The target is a nuclear transport factor 2 family protein from Rhabdothermincola, possibly a single domain of it: MSGPDALARRAAQRYVDAVNDADGERLLALFDEHATLLHPTGRYEGHASIRRFYEEIVFAGRARLRPGRLVAEDRTAMLEFFATSPLADADAAPLRTLDVFTVDGNGAITELVVYYL

The starting binder is an antibody Fv: VH: DVQLQESGPSLVKPSQTLSLTCSVTGDSITYQAWSWIRKFPGNRLEYMGYVTFFGGAYYNPSLKSRISITRDTSKNQYYLDLNSVTTEDTATYYCANFRGDYWGQGTLVTVSA VL: DIVLTQSPATLSVTPGNSVSLSCRASQSVGNVLHWYQQKSHESPRLLIKYATTRMSGIPSRFSGSGSGTDFTLSINSVETEDFGMYFCQQHFLYRSTFGGGTKLEIK

Co-folded model of the target and the binder:
């Protein structure tokens, strides 16, 4: 693996897999212990807060992520998602988001920012 | 502990804009998303919308053309503006955080000529 | 829109007896279903989140069950402080609706 952009790209790809597998332990292992999640619903700091977010919103909603464009430079990756849930109204379009991953030198996610489009 | 308090007029005339303020104490509004909910006579609750952590907003589609939810982080307040009100907008208005575990006391707004 | 239908509209009970309140969704909401209590002249109080998770400070006589479209709030050994309105809510990101409520009153 070459370069810090490869670390960020791999973290984003592993994130998608962990979320779609509903694997909360594997998902949390991707985050640094003091990582921050900035989401439209709130700020979640540290593993306990981030775990609660995924359990209450993402896994409870049975979210399914279809990845879109992924670009990475240095320790930052930006990944589009088309998120669906069986809980959405039958005629609802997928929720489109942009997720911005920042990783450290070991590839652990230190910050994840989620934007709705 | 987090506390929310609604303030604003108790009487608004038809066709005017209903404007309410929610004052938040005990935490910064920049840490959560914040909602407006109303209860009509007859005990029907309606979720009106919320302002996001980043300051954007999402609205109940039935209100989309008339509603605005905004915030002022320096005052630790967020706001409801509901345009072109009718008597059918008479309700008790509540502010609450997005998760629903903190609510204001509610304020009755009557829309009458 | 997801419609939540609560039944019965009114439930009369003698304190000490147990009751079950129903909430049915027009389409599946998974476990994303919350229960509120609202007493006269008070704000709604969140009792149960995500169908089964009791909020801190809520007495253990309250419990929630169900998933998908059929949900139940159970109150074992109703106390006089429990009388009032009960609402279910589905609240998933940008969409939220409330049920019409069940009035719990003394028999």
């Amino acid at each position: 693996m070459s370069g810090p952009d490869a670390l960020a790209r791999r973290a984003a790809q592993r994130y998608v897999d962990a979320v779609n597998d509903a694997d909360g332990e594997r998902l949390l292992a991707l985050f640094d212990e003091h990582a921050t999640l900035l989401h439209p619903t709130g700020r979640y700091e540290g593993h306990a807060s981030i775990r609660r977010f995924y359990e209450e919103i993402v896994f409870a909603g049975r979210a399914r992520l279809r990845p879109g464009r992924l670009v990475a430079e240095d320790r930052t990756a930006m990944l589009e998602f088309f998120a669906t849930s069986p809980l959405a109204d039958a005629d609802a379009a997928p929720l489109r988001t942009l997720d911005v991953f920042t990783v450290d030198g070991n590839g652990a996610i230190t910050e994840l920012v989620v934007y709705y489009l | 502990d987090v506390q929310l308090q609604e303030s604003g007029p108790s009487l608004v005339k038809p066709s005017q804009t209903l404007s309410l303020t929610c004052s938040v104490t005990g935490d910064s509004i920049t840490y959560q998303a914040w909602s407006w909910i109303r209860k009509f006579p007859g005990n029907r609750l309606e979720y009106m919308g919320y302002v996001t952590f980043f300051g954007g907003a999402y609205y109940n589609p039935s209100l989309k053309s008339r509603i605005s939810i905004t915030r002022d982080t320096s005052k630790n307040q967020y706001y409801l503006d509901l345009n072109s009100v009718t008597t059918e907008d008479t309700a008790t208005y509540y502010c609450a955080n997005f998760r629903g575990d903190y609510w204001g006391q509610g304020t009755l707004v009557t829309v009458s000529a | 829109d997801i419609v939540l239908t609560q039944s019965p509209a009114t439930l009369s009970v003698t304190p000490g007896n147990s009751v079950s309140l129903s909430c049915r969704a027009s389409q599946s909401v998974g476990n994303v279903l919350h229960w509120y209590q609202q007493k006269s002249h008070e704000s709604p109080r969140l009792l149960i989140k995500y169908a089964t998770t009791r909020m801190s400070g809520i007495p253990s006589r309250f419990s929630g069950s169900g998933s998908g479209t059929d949900f139940t709030l159970s109150i074992n050994s109703v106390e006089t402080e429990d009388f009032g309105m009960y609402f279910c809510q589905q609240h998933f990101l940008y969409r939220s609706t409330f049920g019409g409520g069940t009035k719990l009153e003394i028999k």

The site spans the target's L38 to Y44 strands and turn, a helical stretch from R52 to G61, the loop from S85 to D89, and strand residues L95 and V113 to Y116. Binder residues are marked HC (heavy chain) or LC (light chain), unmarked residues are the target's, and numbering is sequential along each chain. Every structure and outcome here is computed, and none is measured. Each candidate is built from and compared with the incumbent, the best design so far.

What follows from F to T at HC position 53, in CDR-H2? The mutation is predicted to be advantageous. The phenylalanine lies across L38, P40, G42 and R43. Threonine gives up L38 and R43, keeps the backbone hydrogen bond with P40, and adds one to the backbone of H39. A small hydroxyl-bearing side chain seems to suit this turn's exposed backbone, and the candidate becomes the incumbent.

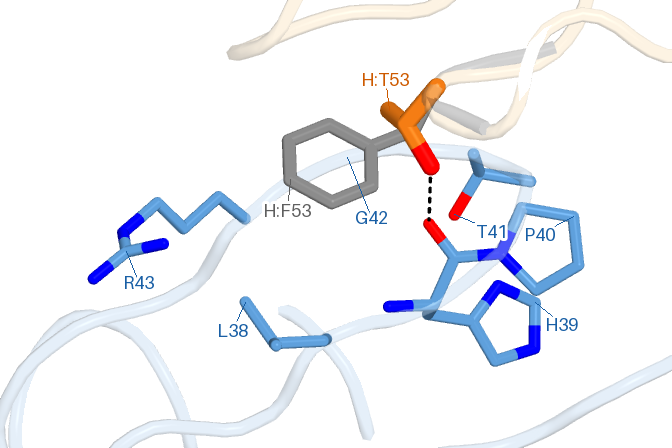
F to T at HC position 53 beside target L38 to R43, with the old side chain gray, the new one orange and the target blue. Here and below, any dashes link polar atoms that lie close in one sampled model; only those that persist from model to model count as bonds in the text.

How does a candidate fare with Y to L at HC position 31, T to L at HC position 52 and Y to W at LC position 50? The set is predicted to be severely damaging, and no reliable pose emerges. In the incumbent, HC Y31 meets R43, HC T52 rests against P40, and LC Y50 covers E56 and A60 while hydrogen bonding to the E56 backbone. The blame cannot be divided among them.

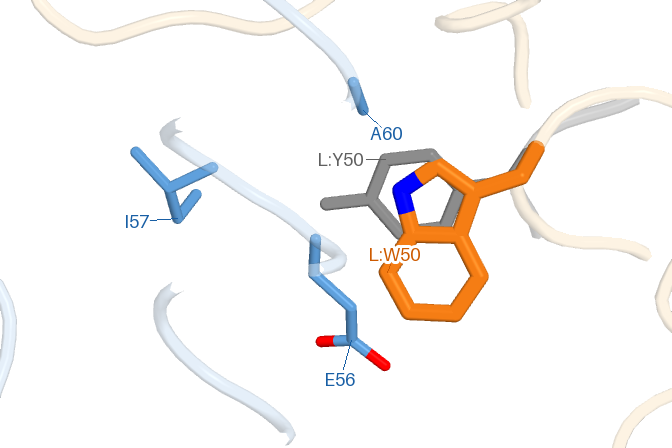
Y to W at LC position 50, laid onto the earlier pose, with target E56, I57 and A60.

What about Q to E at LC position 27, in CDR-L1? Here the prediction is heavily damaging, with no dependable placement of the binder. The glutamine only grazes L87, A88 and D89. Glutamate has nearly the same shape but a negative charge, so repulsion from D89 is a plausible cause.

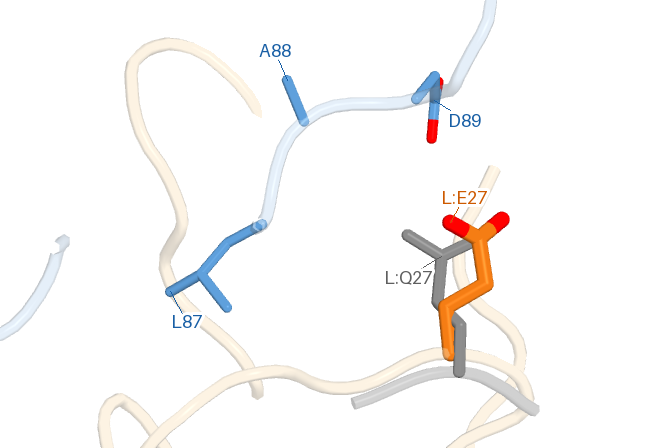
Q to E at LC position 27, with target L87, A88 and D89.

What is the effect of Y to D at HC position 50, R to S at HC position 99 and Y to F at LC position 50? Together they are predicted to be very damaging, leaving the pose uncertain. HC Y50 only brushes Y116, but HC R99 hydrogen bonds to Y44 and forms a salt bridge with E56, which serine cannot replace. LC F50 also lacks the hydroxyl available for bonding to the E56 backbone. Weakened polar attachment at the helix is a reasonable but untested explanation.

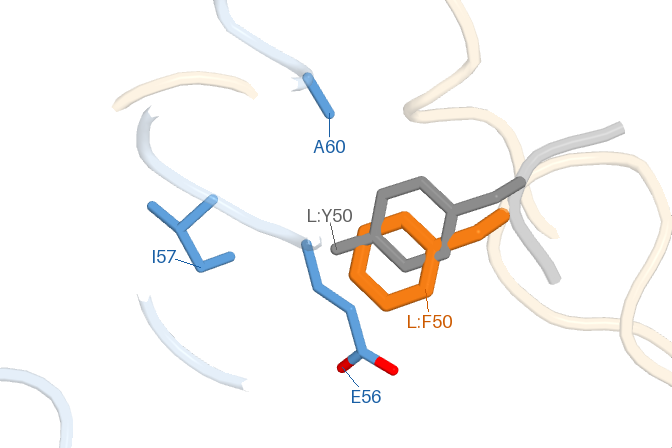
Y to F at LC position 50, with target E56, I57 and A60.

How does K to T at LC position 49, in the framework, turn out? It is predicted to be severely damaging, and the complex cannot be modelled with confidence. The lysine forms a salt bridge with E56, whereas threonine is short and uncharged. This lone mutation suggests that the charge pair matters, even though it lies outside the CDRs.

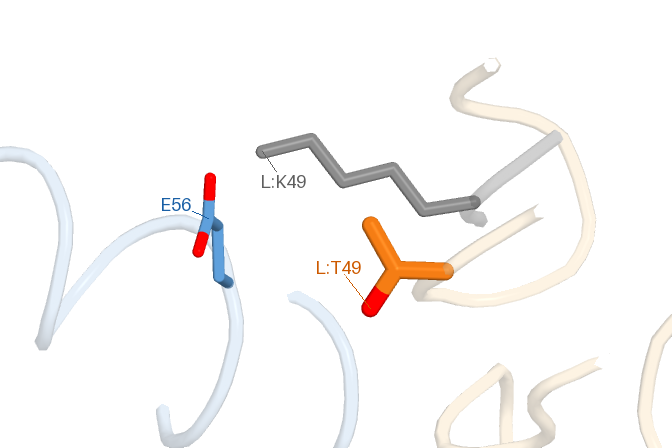
K to T at LC position 49, with target E56.

What happens with V to W at LC position 29? The prediction is that it is damaging. Valine hardly reaches L87, while tryptophan presses against it and hydrogen bonds to its backbone. However, LC V32 loses A60 and L87, and LC F92 loses S85. The large ring appears to win its contacts at its neighbours' expense.

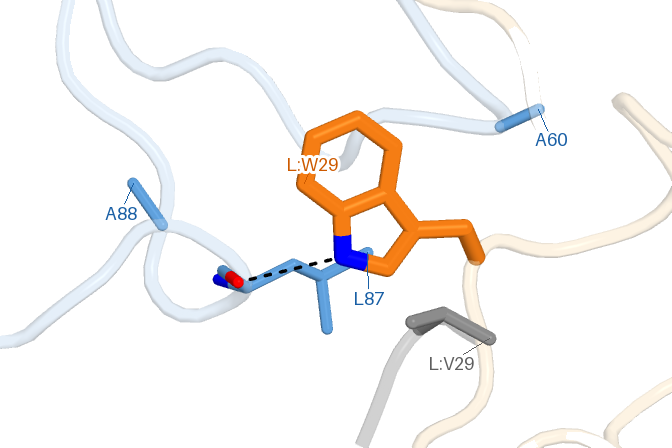
V to W at LC position 29, with target A60, L87 and A88.

What do F to W at LC position 92 and Y to L at LC position 94 do in CDR-L3? This pair is predicted to be strongly advantageous. Tryptophan keeps phenylalanine's contacts with G61, S85 and L87 and adds a hydrogen bond to the I57 backbone, presumably through its ring NH. LC L94 skims L95 and Y116, where tyrosine had no stable contact. Nearby, LC V29 gains L87, and LC D1 and LC R95 gain contacts with D89. The tryptophan bond is an attractive explanation, but the credit belongs to the pair, and both mutations enter the incumbent.

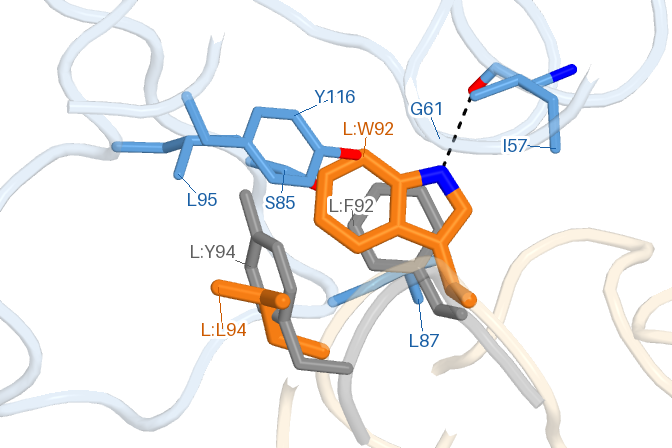
F to W at LC position 92 and Y to L at LC position 94, with target I57, G61, S85, L87, L95 and Y116.

Where do T to Y at HC position 53, F to D at HC position 54 and W to F at LC position 92 lead? The combination is predicted to be damaging. HC Y53 reaches L38 but lacks threonine's bond to the H39 backbone. HC F54 sits on a largely hydrophobic patch of L38, P40, V113 and Y115, where aspartate finds no lasting contact. LC F92 touches I57 without hydrogen bonding to it. Any of these losses could contribute.

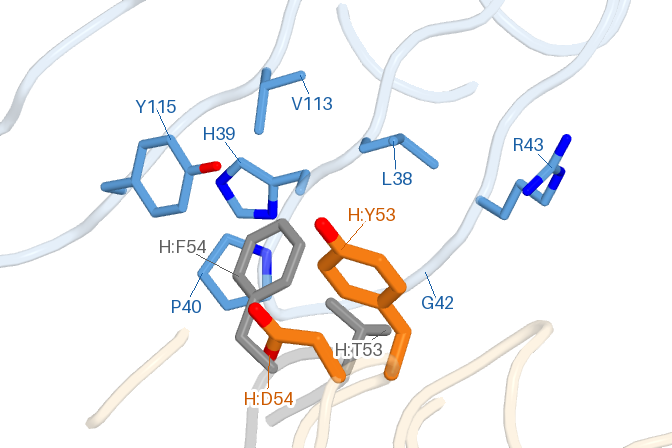
T to Y at HC position 53 and F to D at HC position 54, with target L38, H39, P40, G42, R43, V113 and Y115.

And F to V at HC position 54, with W to S at LC position 92 and L to V at LC position 94? These are predicted to be highly damaging, and no trustworthy pose is found. All the side chains shrink. Valine probably cannot cover the L38 to Y115 patch as HC F54 does, nor serine span I57, G61, S85 and L87 as LC W92 does, though neither is tested alone.

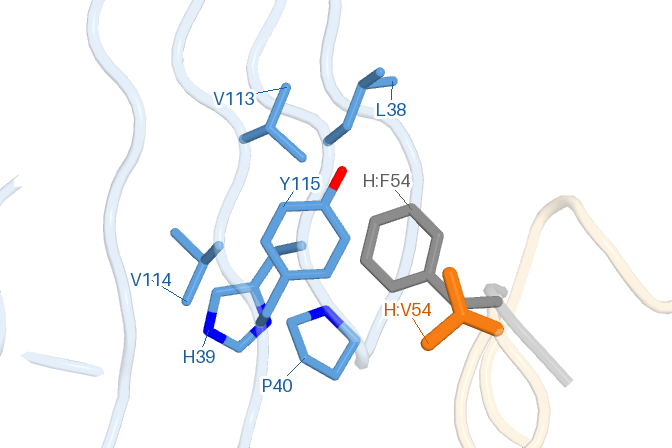
F to V at HC position 54, with target L38, H39, P40, V113, V114 and Y115.

What comes of Q to G at HC position 32 with R to K at LC position 95? The pairing is predicted to be severely damaging. LC R95 hydrogen bonds to the backbone of L87 and A88 and forms a salt bridge with D89, while the lysine holds no steady contact. HC G32 loses glutamine's faint touch on T41 and G42, and HC A33 loses its backbone bond with T41. Other contacts change around Y116 and I57, suggesting a broad shift of the interface.

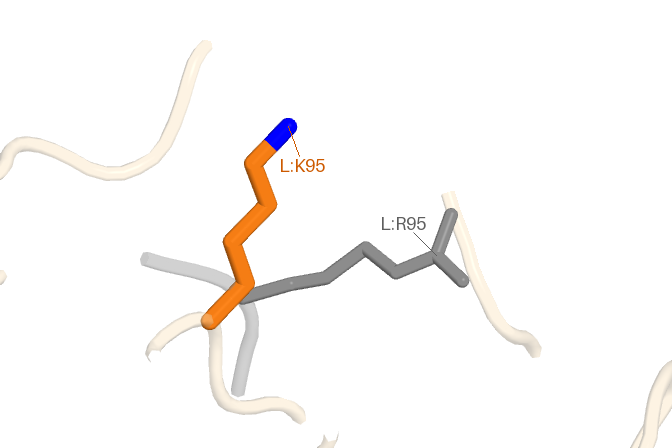
R to K at LC position 95, with the old binder laid onto the new pose and no target residue near enough to draw.

How is Y to Q at HC position 58 received? It is predicted to be tolerated, with essentially no change, so the incumbent stays. Glutamine lies against Y116 as tyrosine does, while HC Y50 gains a hydrogen bond to Y116 and LC I2 reaches L87. An aromatic ring seems unnecessary here.

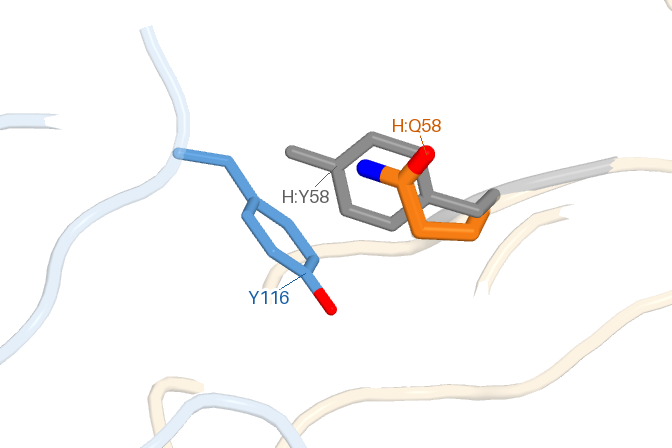
Y to Q at HC position 58, with target Y116.

What results from T to S at HC position 53, S to T at LC position 28 and G to R at LC position 30? A heavily damaging effect is predicted. Serine retains the hydrogen bonds to H39 and P40 but no longer nestles against P40. LC T28 remains peripheral. LC R30 reaches L87, where glycine only grazed R62, while LC V29 loses L87 and LC R95 loses its close fit with D89. The missing methyl or a positive charge near R62 might matter, but the contacts do not settle it.

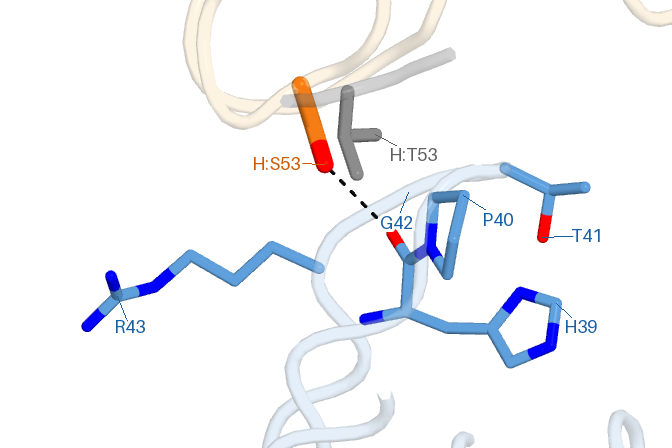
T to S at HC position 53, with target H39 to R43.

What of Y to N at HC position 31, D to E at HC position 101 and R to L at LC position 54? The trio is predicted to be advantageous. HC N31 keeps the backbone bond with R43 without tyrosine's side-chain contact. The longer HC E101 forms a salt bridge with R52 that aspartate does not make. LC position 54 has no steady target contact either way, and LC D1 and LC V29 lose their links to D89 and L87. The salt bridge may help, though it is not isolated. All three mutations carry forward in the new incumbent.

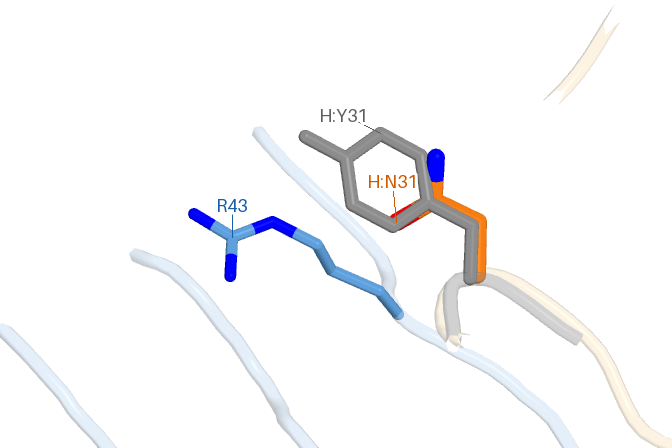
Y to N at HC position 31, with target R43.

How do N to L at HC position 31, Q to S at HC position 32 and G to F at LC position 30 compare? They are predicted to be tolerated, bringing no net change, and are not kept. HC L31 retains the R43 backbone bond and leans on that residue, while HC S32 stays marginal. LC F30 spreads over R62, P86 and L87, but LC Y50 loses A60. Added contact at the rim need not improve a design.

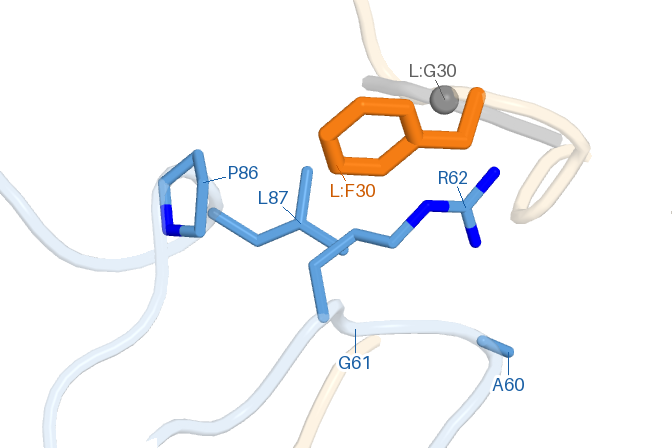
G to F at LC position 30, with target A60, G61, R62, P86 and L87.

What is the outcome of N to Y at HC position 31, T to F at HC position 53 and W to F at LC position 92? Restoring these starting residues is predicted to be very damaging. HC Y31 keeps the R43 backbone bond, but the phenylalanines lack the hydrogen bonds to the H39 and I57 backbones. LC R95 also loses its bond to L87. Since both rings still make broad contact, the result suggests that nonpolar coverage cannot replace those bonds.

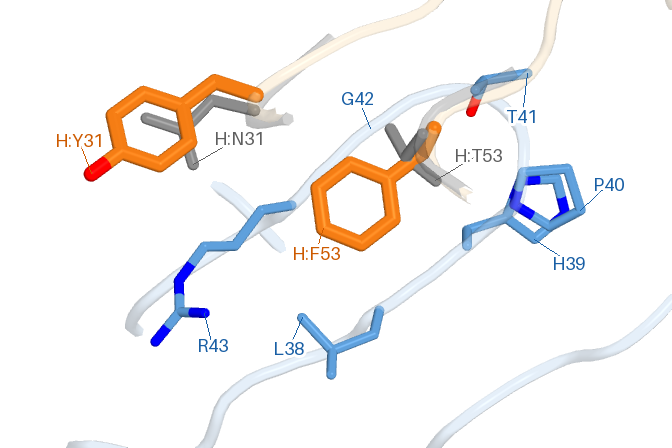
T to F at HC position 53 and N to Y at HC position 31, with target L38 to R43.

How about F to L at HC position 98, E to D at HC position 101 and L to F at LC position 94? The prediction is a tolerated, roughly neutral exchange, and the incumbent stands. HC L98 still meets T41, and LC F94 settles against L95 and Y116. HC D101 gives up the R52 salt bridge, and HC R99 loses Y44. Either gains offset losses, or those lost contacts count for little.

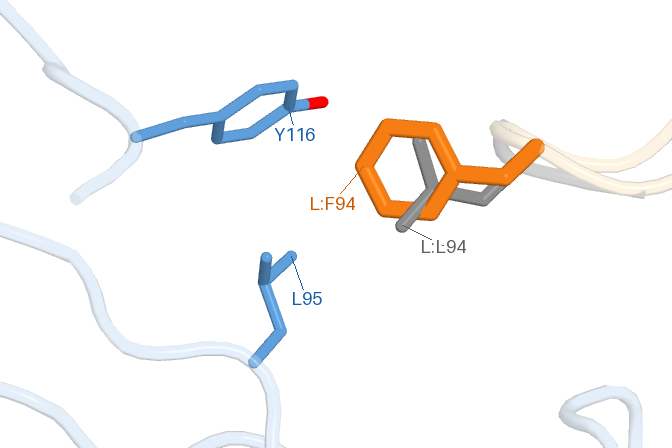
L to F at LC position 94, with target L95 and Y116.

What does Q to G at HC position 32 do alone? It is predicted to be tolerated, level with the incumbent, and is not adopted. Both residues only skim T41 and G42. HC A33 again loses its backbone bond with T41, but HC T53 gains a bond to the P40 backbone, which may compensate.

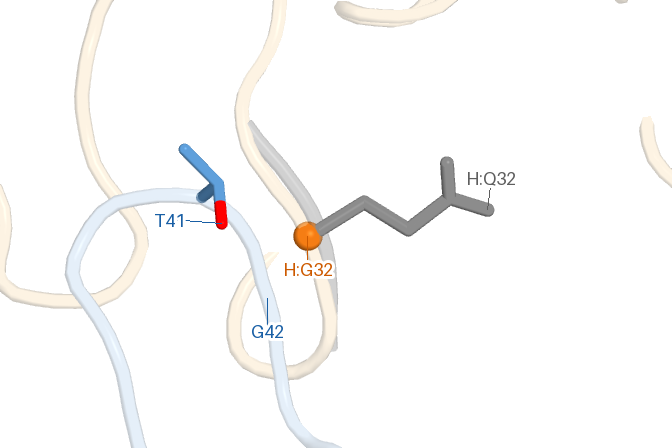
Q to G at HC position 32, with target T41 and G42.

And R to K at LC position 95 alone? This too is predicted to be tolerated, without gain, leaving the incumbent in place. Lysine keeps the D89 salt bridge while losing the L87 backbone bond and A88 contact, so charge may suffice. The earlier damage from pairing it with HC G32 may reflect the combination or the different incumbent of that time.

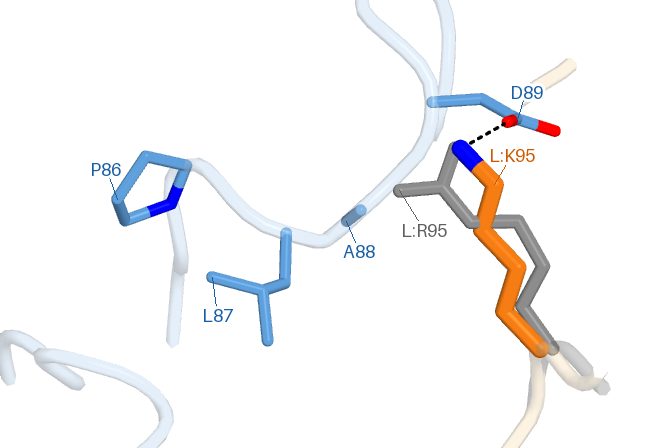
R to K at LC position 95, with target P86 to D89.

The best design overall carries HC N31, T53 and E101 with LC L54, W92 and L94. It is predicted to be far better than the start, with a confidently modelled interface: VH: DVQLQESGPSLVKPSQTLSLTCSVTGDSITNQAWSWIRKFPGNRLEYMGYVTTFGGAYYNPSLKSRISITRDTSKNQYYLDLNSVTTEDTATYYCANFRGEYWGQGTLVTVSA VL: DIVLTQSPATLSVTPGNSVSLSCRASQSVGNVLHWYQQKSHESPRLLIKYATTLMSGIPSRFSGSGSGTDFTLSINSVETEDFGMYFCQQHWLLRSTFGGGTKLEIK

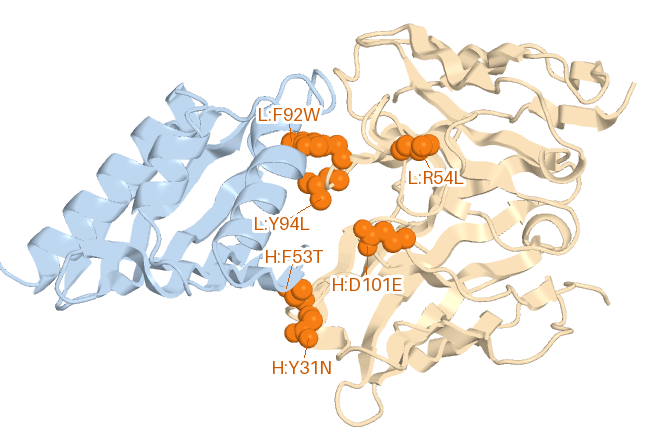
The whole final complex, with the target pale blue, the binder pale orange and side chains differing from the start as orange spheres.

The predictions favor a binder that hydrogen bonds to this target's exposed backbone while covering the hydrophobic surface beside it. At the H39 to R43 turn, that means threonine at HC 53, supported by main-chain bonds from HC 31 and HC 33. At I57, G61 and L87, it means tryptophan at LC 92. Phenylalanine at HC 54 and tyrosine at LC 50 are worth keeping, although they were changed only alongside other mutations.

Positive residues are favored opposite the target's acids: LC K49 and HC R99 at E56, and arginine or lysine at LC 95 near D89. HC E101 complements R52 but may be dispensable, and HC 31, 32, 58 and 98 and LC 94 allow some variety. The predictions argue against an acid at LC 27, a bulky ring at LC 29, losing the LC 49 lysine, trading backbone hydrogen bonds for ring contact alone, and assuming that individually tolerated mutations will combine safely.